# Fitting a nanobody to a ubiquitin fusion protein

The target is ubiquitin-40S ribosomal protein S31 from Anaeramoeba flamelloides, or possibly one domain of it. The site spans several strands, which offer hydrophobic and aromatic side chains, and neighbouring loops rich in glutamate.

Target sequence: MKIYIITERARTITLEVADSTEIMHIKLQIMINEGTPIELQKIVFNEEELEENRTLKSYNIVNESTLYLFRLERQVGEADMTDERKVFETFENL

Our binder is a nanobody, and it starts as: QVQLQESGGGLVQAGGSLRLSCAASGTTVSINSMGWYRQAPGKEREFVATILSNGNTYYADSVKGRFTISRDNAKNTVYLQMNSLKPEDTAVYYCAVTLSGRPPTLYWGQGTQVTVSS

Modelled complex:
């Protein structure tokens, strides 16, 4: 099935997916198409933020549905993380 | 036919405030996604704020805490309150409506200039 993503740059991208597709896979496809890191993506459908572990079907997303992509801000000056810490941690753990 | 008319732009000193208005005709602001975008010279148009039909709002991180989108359903009008303005907020500001479709269609106003002097 086909879905539409309206990006933060007012572009519409089209994805070919299955209703069993998880939101994480959608975020991966967006990263491939737009370069937006997965952790910075917020996806909205029917005014609800979508959780990565759920399927399109569980949100009643059907053929030719429209989703919105919003971008979270990346913190400036982070990055020199050492060891096993995640890049995207709380302020106190940097 | 959908028409969007922006107003309220102008010249303001850094730290100042402006309120933009977007009067809509040919569509209803309470049942569509309405948004503000901006384009600075030599840059791509970028998202600023949106208000969804249920009233939920989303902002670009660069404007969070400074800008507020709102609507007046009786006037069929969307607003952008811009506080603590910075020179980097200088742009043409566009109102937009997203109409459902396959694919969806964005309609744009003509834009209003905002210039923030340092």
């Amino acid at each position: 099935m086909k879905i539409y993503i309206i990006t933060e740059r007012a572009r519409t991208i089209t994805l070919e997916v299955a209703d069993s597709t998880e939101i994480m896979h959608i975020k991966l496809q967006i990263m491939i198409n737009e370069g937006t890191p997965i952790e910075l993506q917020k996806i909205v459908f029917n005014e609800e933020e979508l959780e990565e572990n759920r399927t399109l079907k569980s949100y009643n997303i059907v053929n030719e549905s429209t989703l919105y992509l919003f971008r979270l801000e990346r913190q400036v000056g982070e990055a020199d993380m050492t060891d096993e810490r995640k890049v995207f941690e709380t302020f106190e753990n940097l | 036919q959908v028409q969007l008319q922006e107003s309220g732009g102008g010249l303001v000193q850094a730290g100042g405030s402006l309120r933009l208005s977007c009067a809509a005709s040919g569509t209803t602001v309470s049942i569509n996604s309405m948004g503000w975008y901006r384009q600075a010279p030599g840059k791509e148009r970028e998202f600023v704020a949106t208000i969804l039909s249920n009233g939920n709002t989303y902002y670009a991180d660069s404007v969070k805490g400074r800008f507020t989108i709102s609507r007046d359903n009786a006037k069929n009008t969307v607003y952008l309150q811009m506080n603590s303005l910075k020179p980097e907020d200088t742009a043409v500001y566009y109102c937009a409506v997203t109409l459902s479709g396959r694919p969806p269609t964005l309609y744009w106003g003509q834009g209003t200039q905002v210039t923030v002097s340092s």

All the structures and binding effects we discuss are computed, and none is measured. Numbering runs sequentially along each chain, without an antibody scheme. Each step mutates the best design so far and is compared with it.

## 1. Positions 28 and 102

Do threonine 28 to serine and arginine 102 to lysine make the nanobody bind better? No, predicted binding stays about the same, and we retain the starting design.

Position 28, in CDR1, has no lasting contact either way. In CDR3, Arg102 forms a salt bridge with target Glu64. Lysine loses the bridge but rests against target Glu64 and Tyr4, which suggests the bridge itself is dispensable.

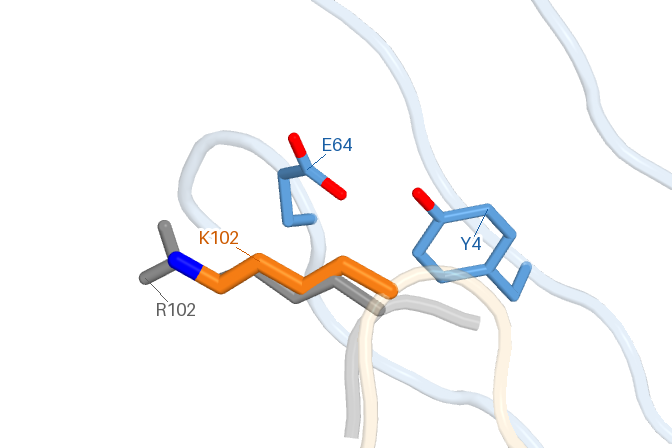
Arginine 102 to lysine, with the old side chain gray, the new one orange, and target Tyr4 and Glu64 blue. Only one of the repeated predictions is pictured each time, with dashes for its possible hydrogen bonds; the description keeps to bonds found in a majority of the models.

## 2. Position 56

How does affinity change with asparagine 56 to lysine? Predicted affinity holds steady, so asparagine stays.

Both residues only graze target Glu47 from CDR2. A positive charge near a glutamate apparently adds little unless the two engage.

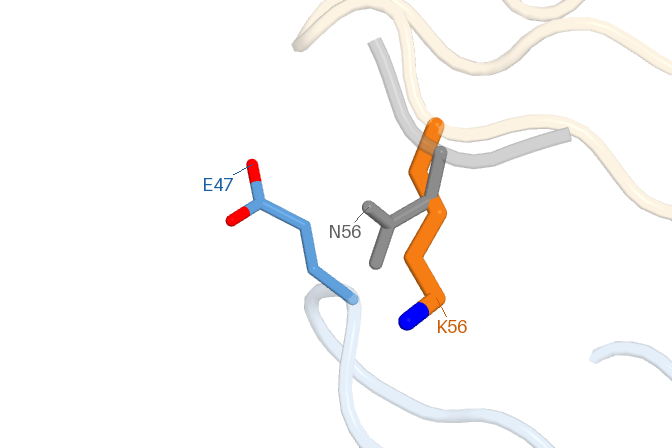
Asparagine 56 to lysine, beside target Glu47.

## 3. Position 58

How is binding affected by tyrosine 58 to valine? Negatively, the prediction says.

Tyr58, in CDR2, lies against target Lys42 and Phe70. The variant cannot be placed reliably, so its contacts are unknown, but valine is probably too short to replace the ring.

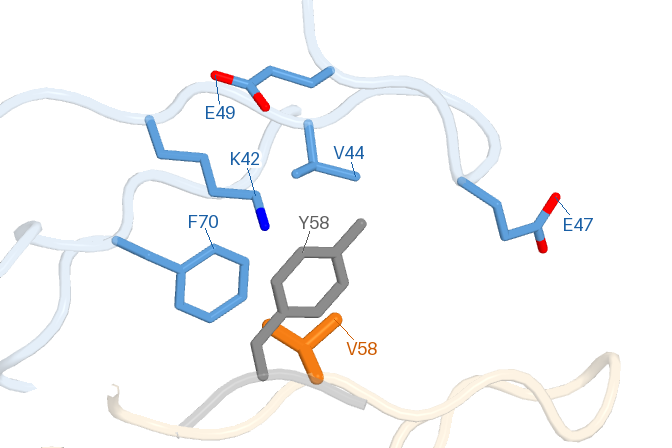
Tyrosine 58 to valine, with target Lys42, Val44, Glu47, Glu49 and Phe70.

## 4. Position 53

Serine 53 to tyrosine: keep or toss? Toss, since predicted binding worsens.

Ser53, in CDR2, hydrogen-bonds to target Glu47. No dependable complex emerges with tyrosine. It also has a hydroxyl, but carries it on a large ring that may not fit so close to the target loop.

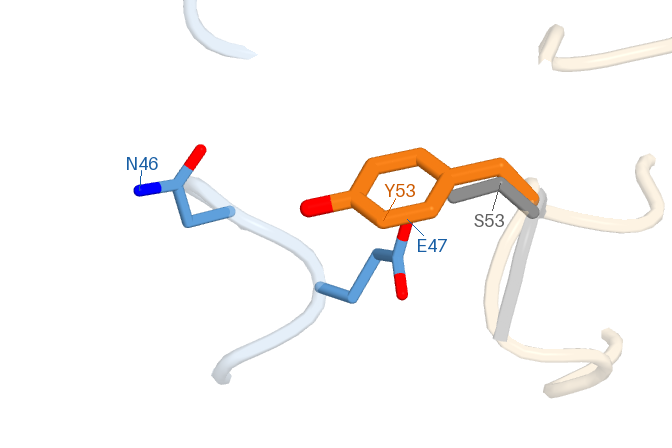
Serine 53 to tyrosine, overlaid on the earlier pose, with target Asn46 and Glu47.

## 5. Position 104

If we mutate proline 104 to histidine, does binding go down? Yes, it is predicted to drop.

Pro104, in CDR3, nestles among target Tyr4, Ile6, Thr12 and Thr66. The variant's placement is uncertain. A larger, more polar histidine plausibly fits this patch poorly and leaves the loop less rigid.

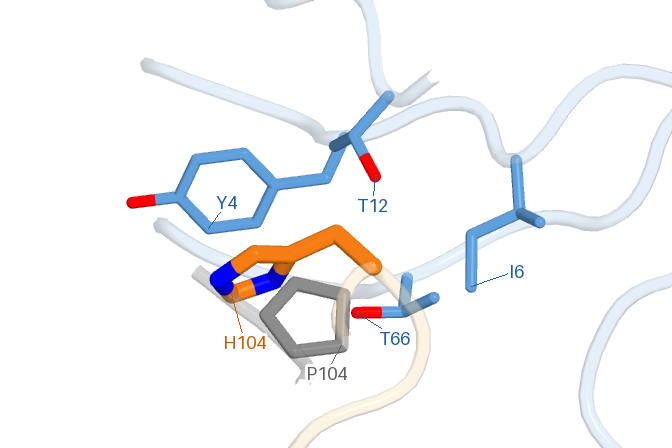
Proline 104 to histidine, overlaid on the earlier pose, with target Tyr4, Ile6, Thr12 and Thr66.

## 6. Positions 53 and 58

Is serine 53 to arginine with tyrosine 58 to arginine enhancing, neutral or detrimental? Detrimental to computed affinity.

We replace both the hydroxyl that bonds to target Glu47 and the ring that meets target Lys42 and Phe70, and get no trustworthy structure. Positive charge might suit the nearby glutamates, but it seems not to make up for fit.

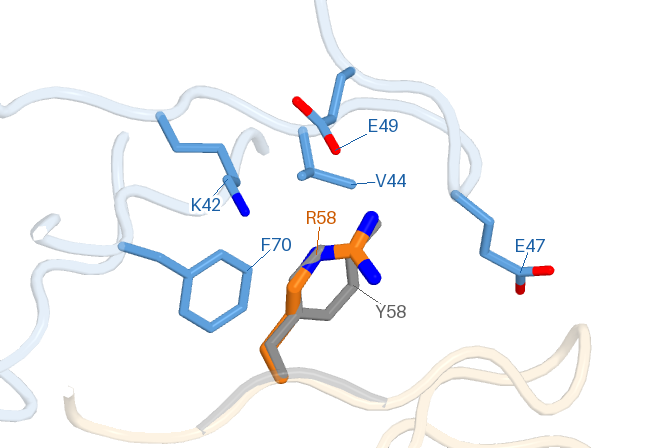
Tyrosine 58 to arginine, overlaid on the earlier pose, with target Lys42, Glu47, Glu49 and Phe70.

## 7. Position 106

Does leucine 106 to glycine improve binding? No, the variant is expected to bind worse.

Leu106, in CDR3, touches target Ile6, while the glycine variant has no clear binding mode. Removing the side chain altogether may cost hydrophobic surface or loosen the backbone.

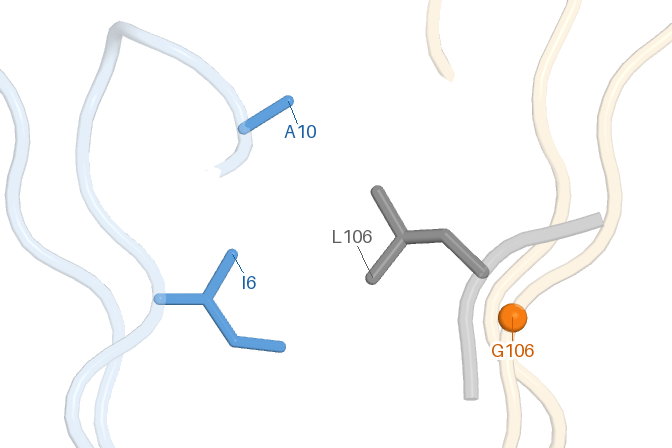
Leucine 106 to glycine, overlaid on the earlier pose, with target Ile6 and Ala10.

## 8. Positions 102 and 104

What happens to affinity with arginine 102 to isoleucine and proline 104 to tyrosine? Predicted affinity falls.

Isoleucine cannot pair with the charge of target Glu64, and tyrosine may crowd proline's place by target Tyr4 and Ile6. The new contacts are unresolved, and either mutation could be responsible.

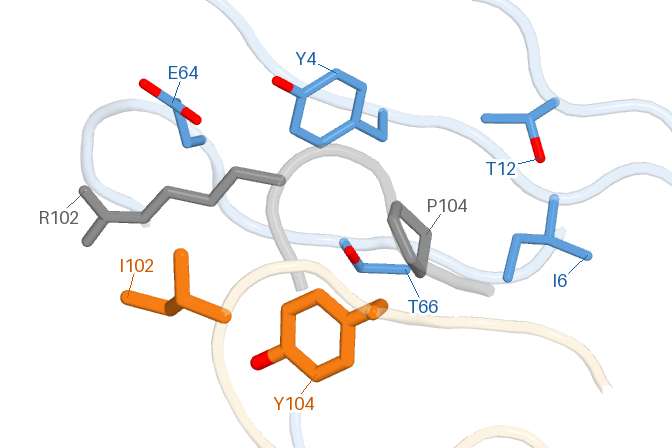
Proline 104 to tyrosine and arginine 102 to isoleucine, overlaid on the earlier pose, with target Tyr4, Ile6 and Glu64.

## 9. Position 54

How does asparagine 54 to lysine affect binding? Positively, by prediction, and this becomes the best design so far.

Asn54, in CDR2, hydrogen-bonds to target Glu47. Lysine gives up the side-chain bond, keeps the backbone bond and the packing, and adds a hydrogen bond to target Asn46. Meanwhile, binder Asn56 gains hydrogen bonds to Glu47, and binder Leu52 reaches target Tyr68. No salt bridge appears, so the benefit may come from a better-seated CDR2.

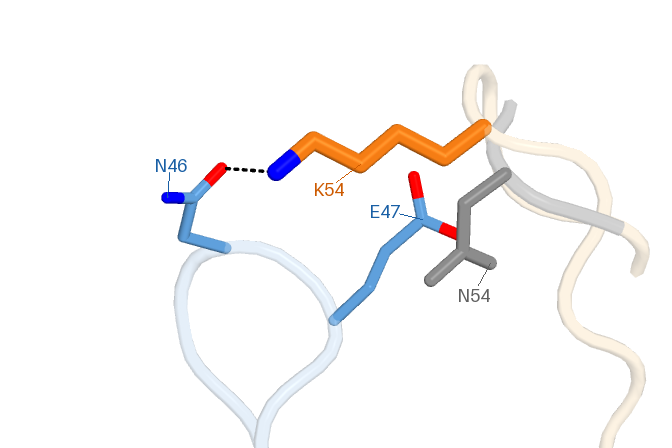
Asparagine 54 to lysine, with target Asn46 and Glu47.

## 10. Position 103

Do we keep or toss proline 103 to valine? Toss, because modelled binding weakens.

Either residue leans on target Tyr4 from CDR3. Binder Arg102 gains a backbone hydrogen bond to that tyrosine, while binder Leu106 leaves target Ile6. These shifts do not clearly explain the loss, though proline's stiffness may matter.

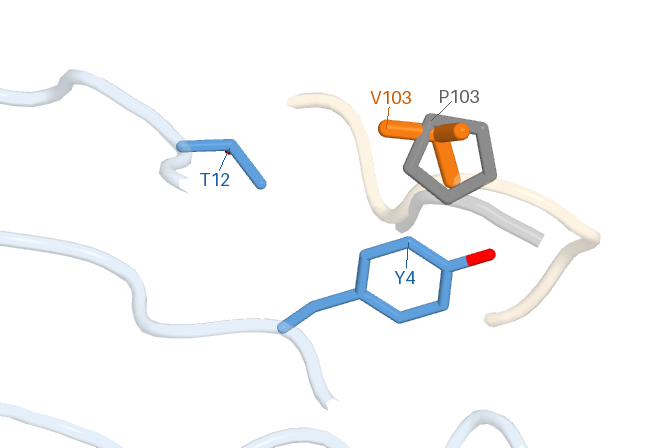
Proline 103 to valine, with the old binder overlaid on the new pose, beside target Tyr4 and Thr12.

## 11. Positions 54 and 102

If we introduce lysine 54 to proline and arginine 102 to histidine, does binding go down? Yes, predicted binding drops sharply.

Proline cannot reproduce lysine's hydrogen bond to target Asn46 and may distort CDR2. Histidine, shorter than arginine and mostly neutral, is a less likely partner for target Glu64. With no reliable complex, both explanations remain guesses.

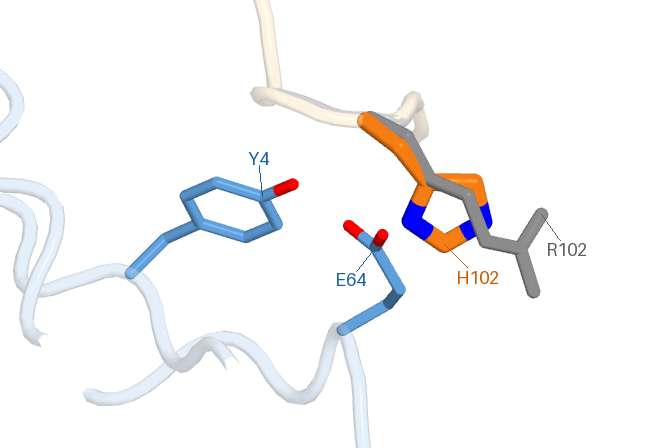
Arginine 102 to histidine, with target Tyr4 and Glu64.

## 12. Positions 102 and 104

How would you classify arginine 102 to glutamate with proline 104 to valine? Strongly detrimental to predicted affinity.

Glutamate could repel target Glu64, arginine's former partner. Valine is hydrophobic but lacks the ring that sits by target Tyr4 and Ile6. The variant's geometry is uncertain, and we cannot separate the two effects.

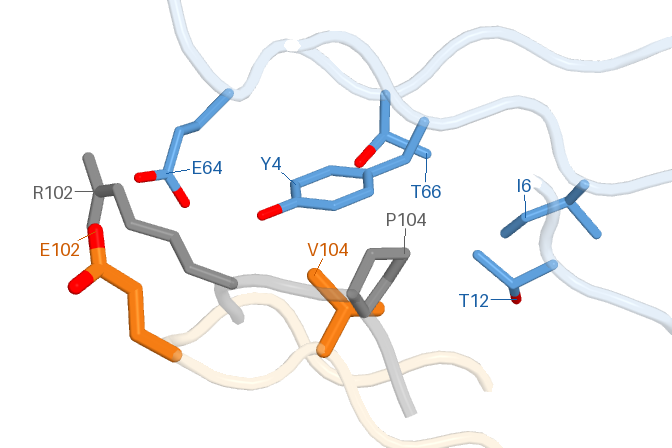
Proline 104 to valine and arginine 102 to glutamate, overlaid on the earlier pose, with target Tyr4, Ile6 and Glu64.

## 13. Positions 98 and 102

Do threonine 98 to arginine and arginine 102 to valine help? No, computed binding is far worse.

Thr98, in CDR3, sits against target Ile6, probably an awkward place for a long, charged side chain. Valine at 102 also offers target Glu64 no opposite charge. No convincing arrangement emerges to tell us which matters more.

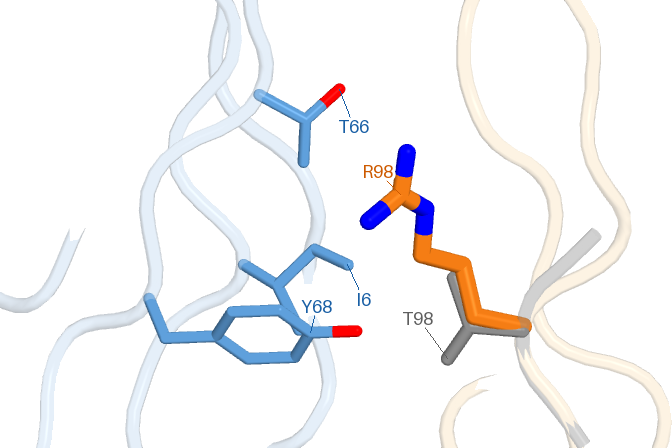
Threonine 98 to arginine, with target Ile6, Thr66 and Tyr68.

## 14. Positions 52 and 100

Which way does affinity move with leucine 52 to phenylalanine and serine 100 to glutamate? Predicted affinity rises, and we carry both forward.

In CDR2, Leu52 touches target Glu47 and Tyr68. Phenylalanine keeps these and extends to target Val44 and Phe70, while binder Tyr58 gains a hydrogen bond to the Glu47 backbone. Position 100, in CDR3, has no stable contact before or after. A broader ring covering hydrophobic surface is a tempting explanation, but neither mutation is tested alone.

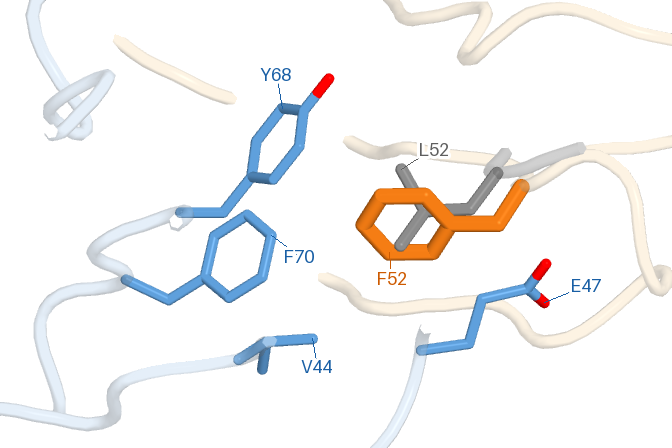
Leucine 52 to phenylalanine, with target Val44, Glu47, Tyr68 and Phe70.

## 15. Position 33

How does binding respond to serine 33 to leucine? Very negatively, in the prediction.

Ser33, in CDR1, hydrogen-bonds to target Tyr68, whereas leucine only presses against it. Binder Ser53 also loses its backbone hydrogen bond to target Glu47, and binder Lys54 its bond to target Asn46. The added bulk may push CDR2 out of position.

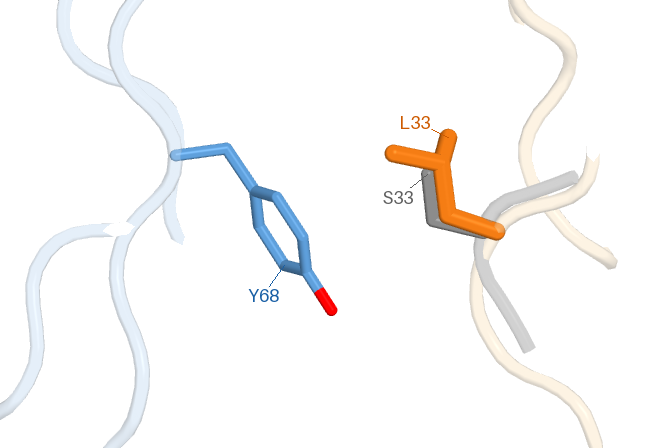
Serine 33 to leucine, with the old binder overlaid on the new pose, beside target Tyr68.

## 16. Positions 52 and 106

Phenylalanine 52 to glycine with leucine 106 to lysine: keep or toss? Toss, as predicted binding worsens greatly.

Glycine abandons target Val44, Tyr68 and Phe70 and scarcely reaches Glu47. Leu106 by now meets target Ile6 and Ala10, and lysine keeps only Ala10. Among other shifts, binder Ser33 loses its hydrogen bond to Tyr68. Lost hydrophobic packing is a likely cause, though each mutation's share is unknown.

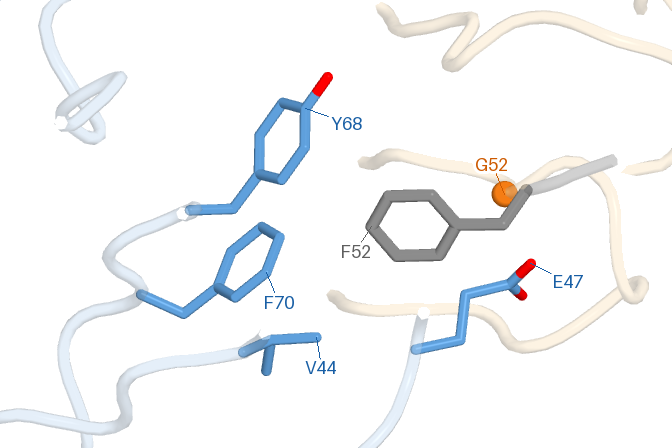
Phenylalanine 52 to glycine, with target Val44, Glu47, Tyr68 and Phe70.

## 17. Position 106

If we mutate leucine 106 to valine, does binding go down? No, it is predicted to go up, and we keep valine.

Valine loses target Ile6 and only brushes Ala10. Elsewhere, binder Thr50 meets target Phe70, binder Ser33 trades its hydrogen bond to target Tyr68 for packing, and binder Asp61 nears the like-charged target Glu73. These mixed changes do not readily explain the gain. Perhaps a smaller hydrophobic residue lets the surfaces settle together.

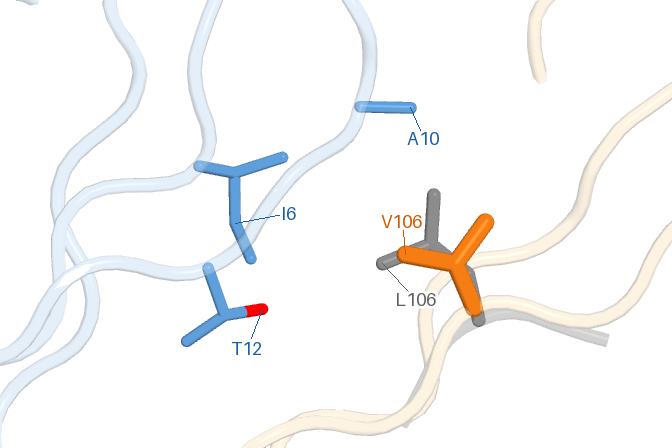
Leucine 106 to valine, with target Ile6, Ala10 and Thr12.

## 18. Positions 52 and 104

Is phenylalanine 52 to tyrosine with proline 104 to alanine enhancing, neutral or detrimental? Severely detrimental to modelled affinity.

The variant cannot be positioned with confidence. Tyrosine may force a hydroxyl into the patch around target Val44 and Phe70, and alanine may underfill proline's place by target Tyr4 and Ile6. Either could account for the loss.

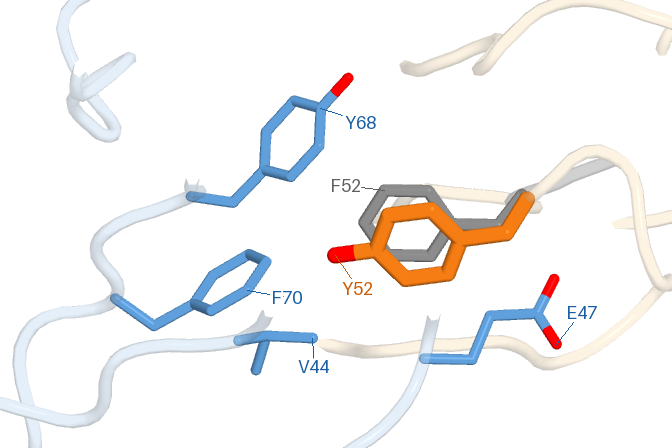
Phenylalanine 52 to tyrosine, with target Val44, Glu47, Tyr68 and Phe70.

## What does this target want?

The best design overall comes from step 17, and its predicted binding is far better than at the start. It carries leucine 52 to phenylalanine, asparagine 54 to lysine, serine 100 to glutamate and leucine 106 to valine.

Final sequence: QVQLQESGGGLVQAGGSLRLSCAASGTTVSINSMGWYRQAPGKEREFVATIFSKGNTYYADSVKGRFTISRDNAKNTVYLQMNSLKPEDTAVYYCAVTLEGRPPTVYWGQGTQVTVSS

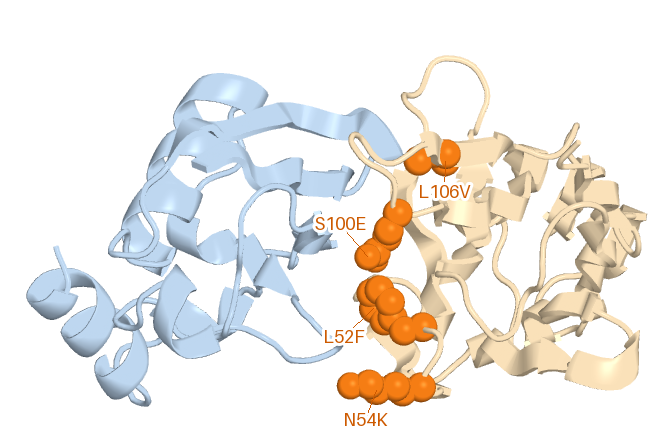
The final complex, with the target pale blue, the binder pale orange and the side chains that differ from the start as orange spheres.

In this confidently modelled complex, binder Glu100 now lies against target Thr66 and Tyr68 and hydrogen-bonds to the latter. The nanobody's framework contributes too, though no step tests it. Tyr37 and Trp108 meet target Ala10, Phe47 meets target Glu8 and Phe70, and Glu44 forms a salt bridge with target Arg9.

In CDR2, the predictions favor designs with aromatic Phe52 and Tyr58 over target Val44 and Phe70, and with polar Ser53, Lys54 and Asn56 hydrogen-bonding to the target loop at Asn46 and Glu47. In CDR1, they favor small Ser33 beside target Tyr68. In CDR3, they favor Pro103 and Pro104 against target Tyr4, arginine or lysine at 102 near target Glu64, and a compact valine at 106.

They argue against bulk at binder positions 33 and 53, losing the ring at 58, replacing either CDR3 proline, and stripping 106 to glycine. Despite the target's many glutamates, added positive charge improves predicted binding here only when new hydrogen bonds come with it.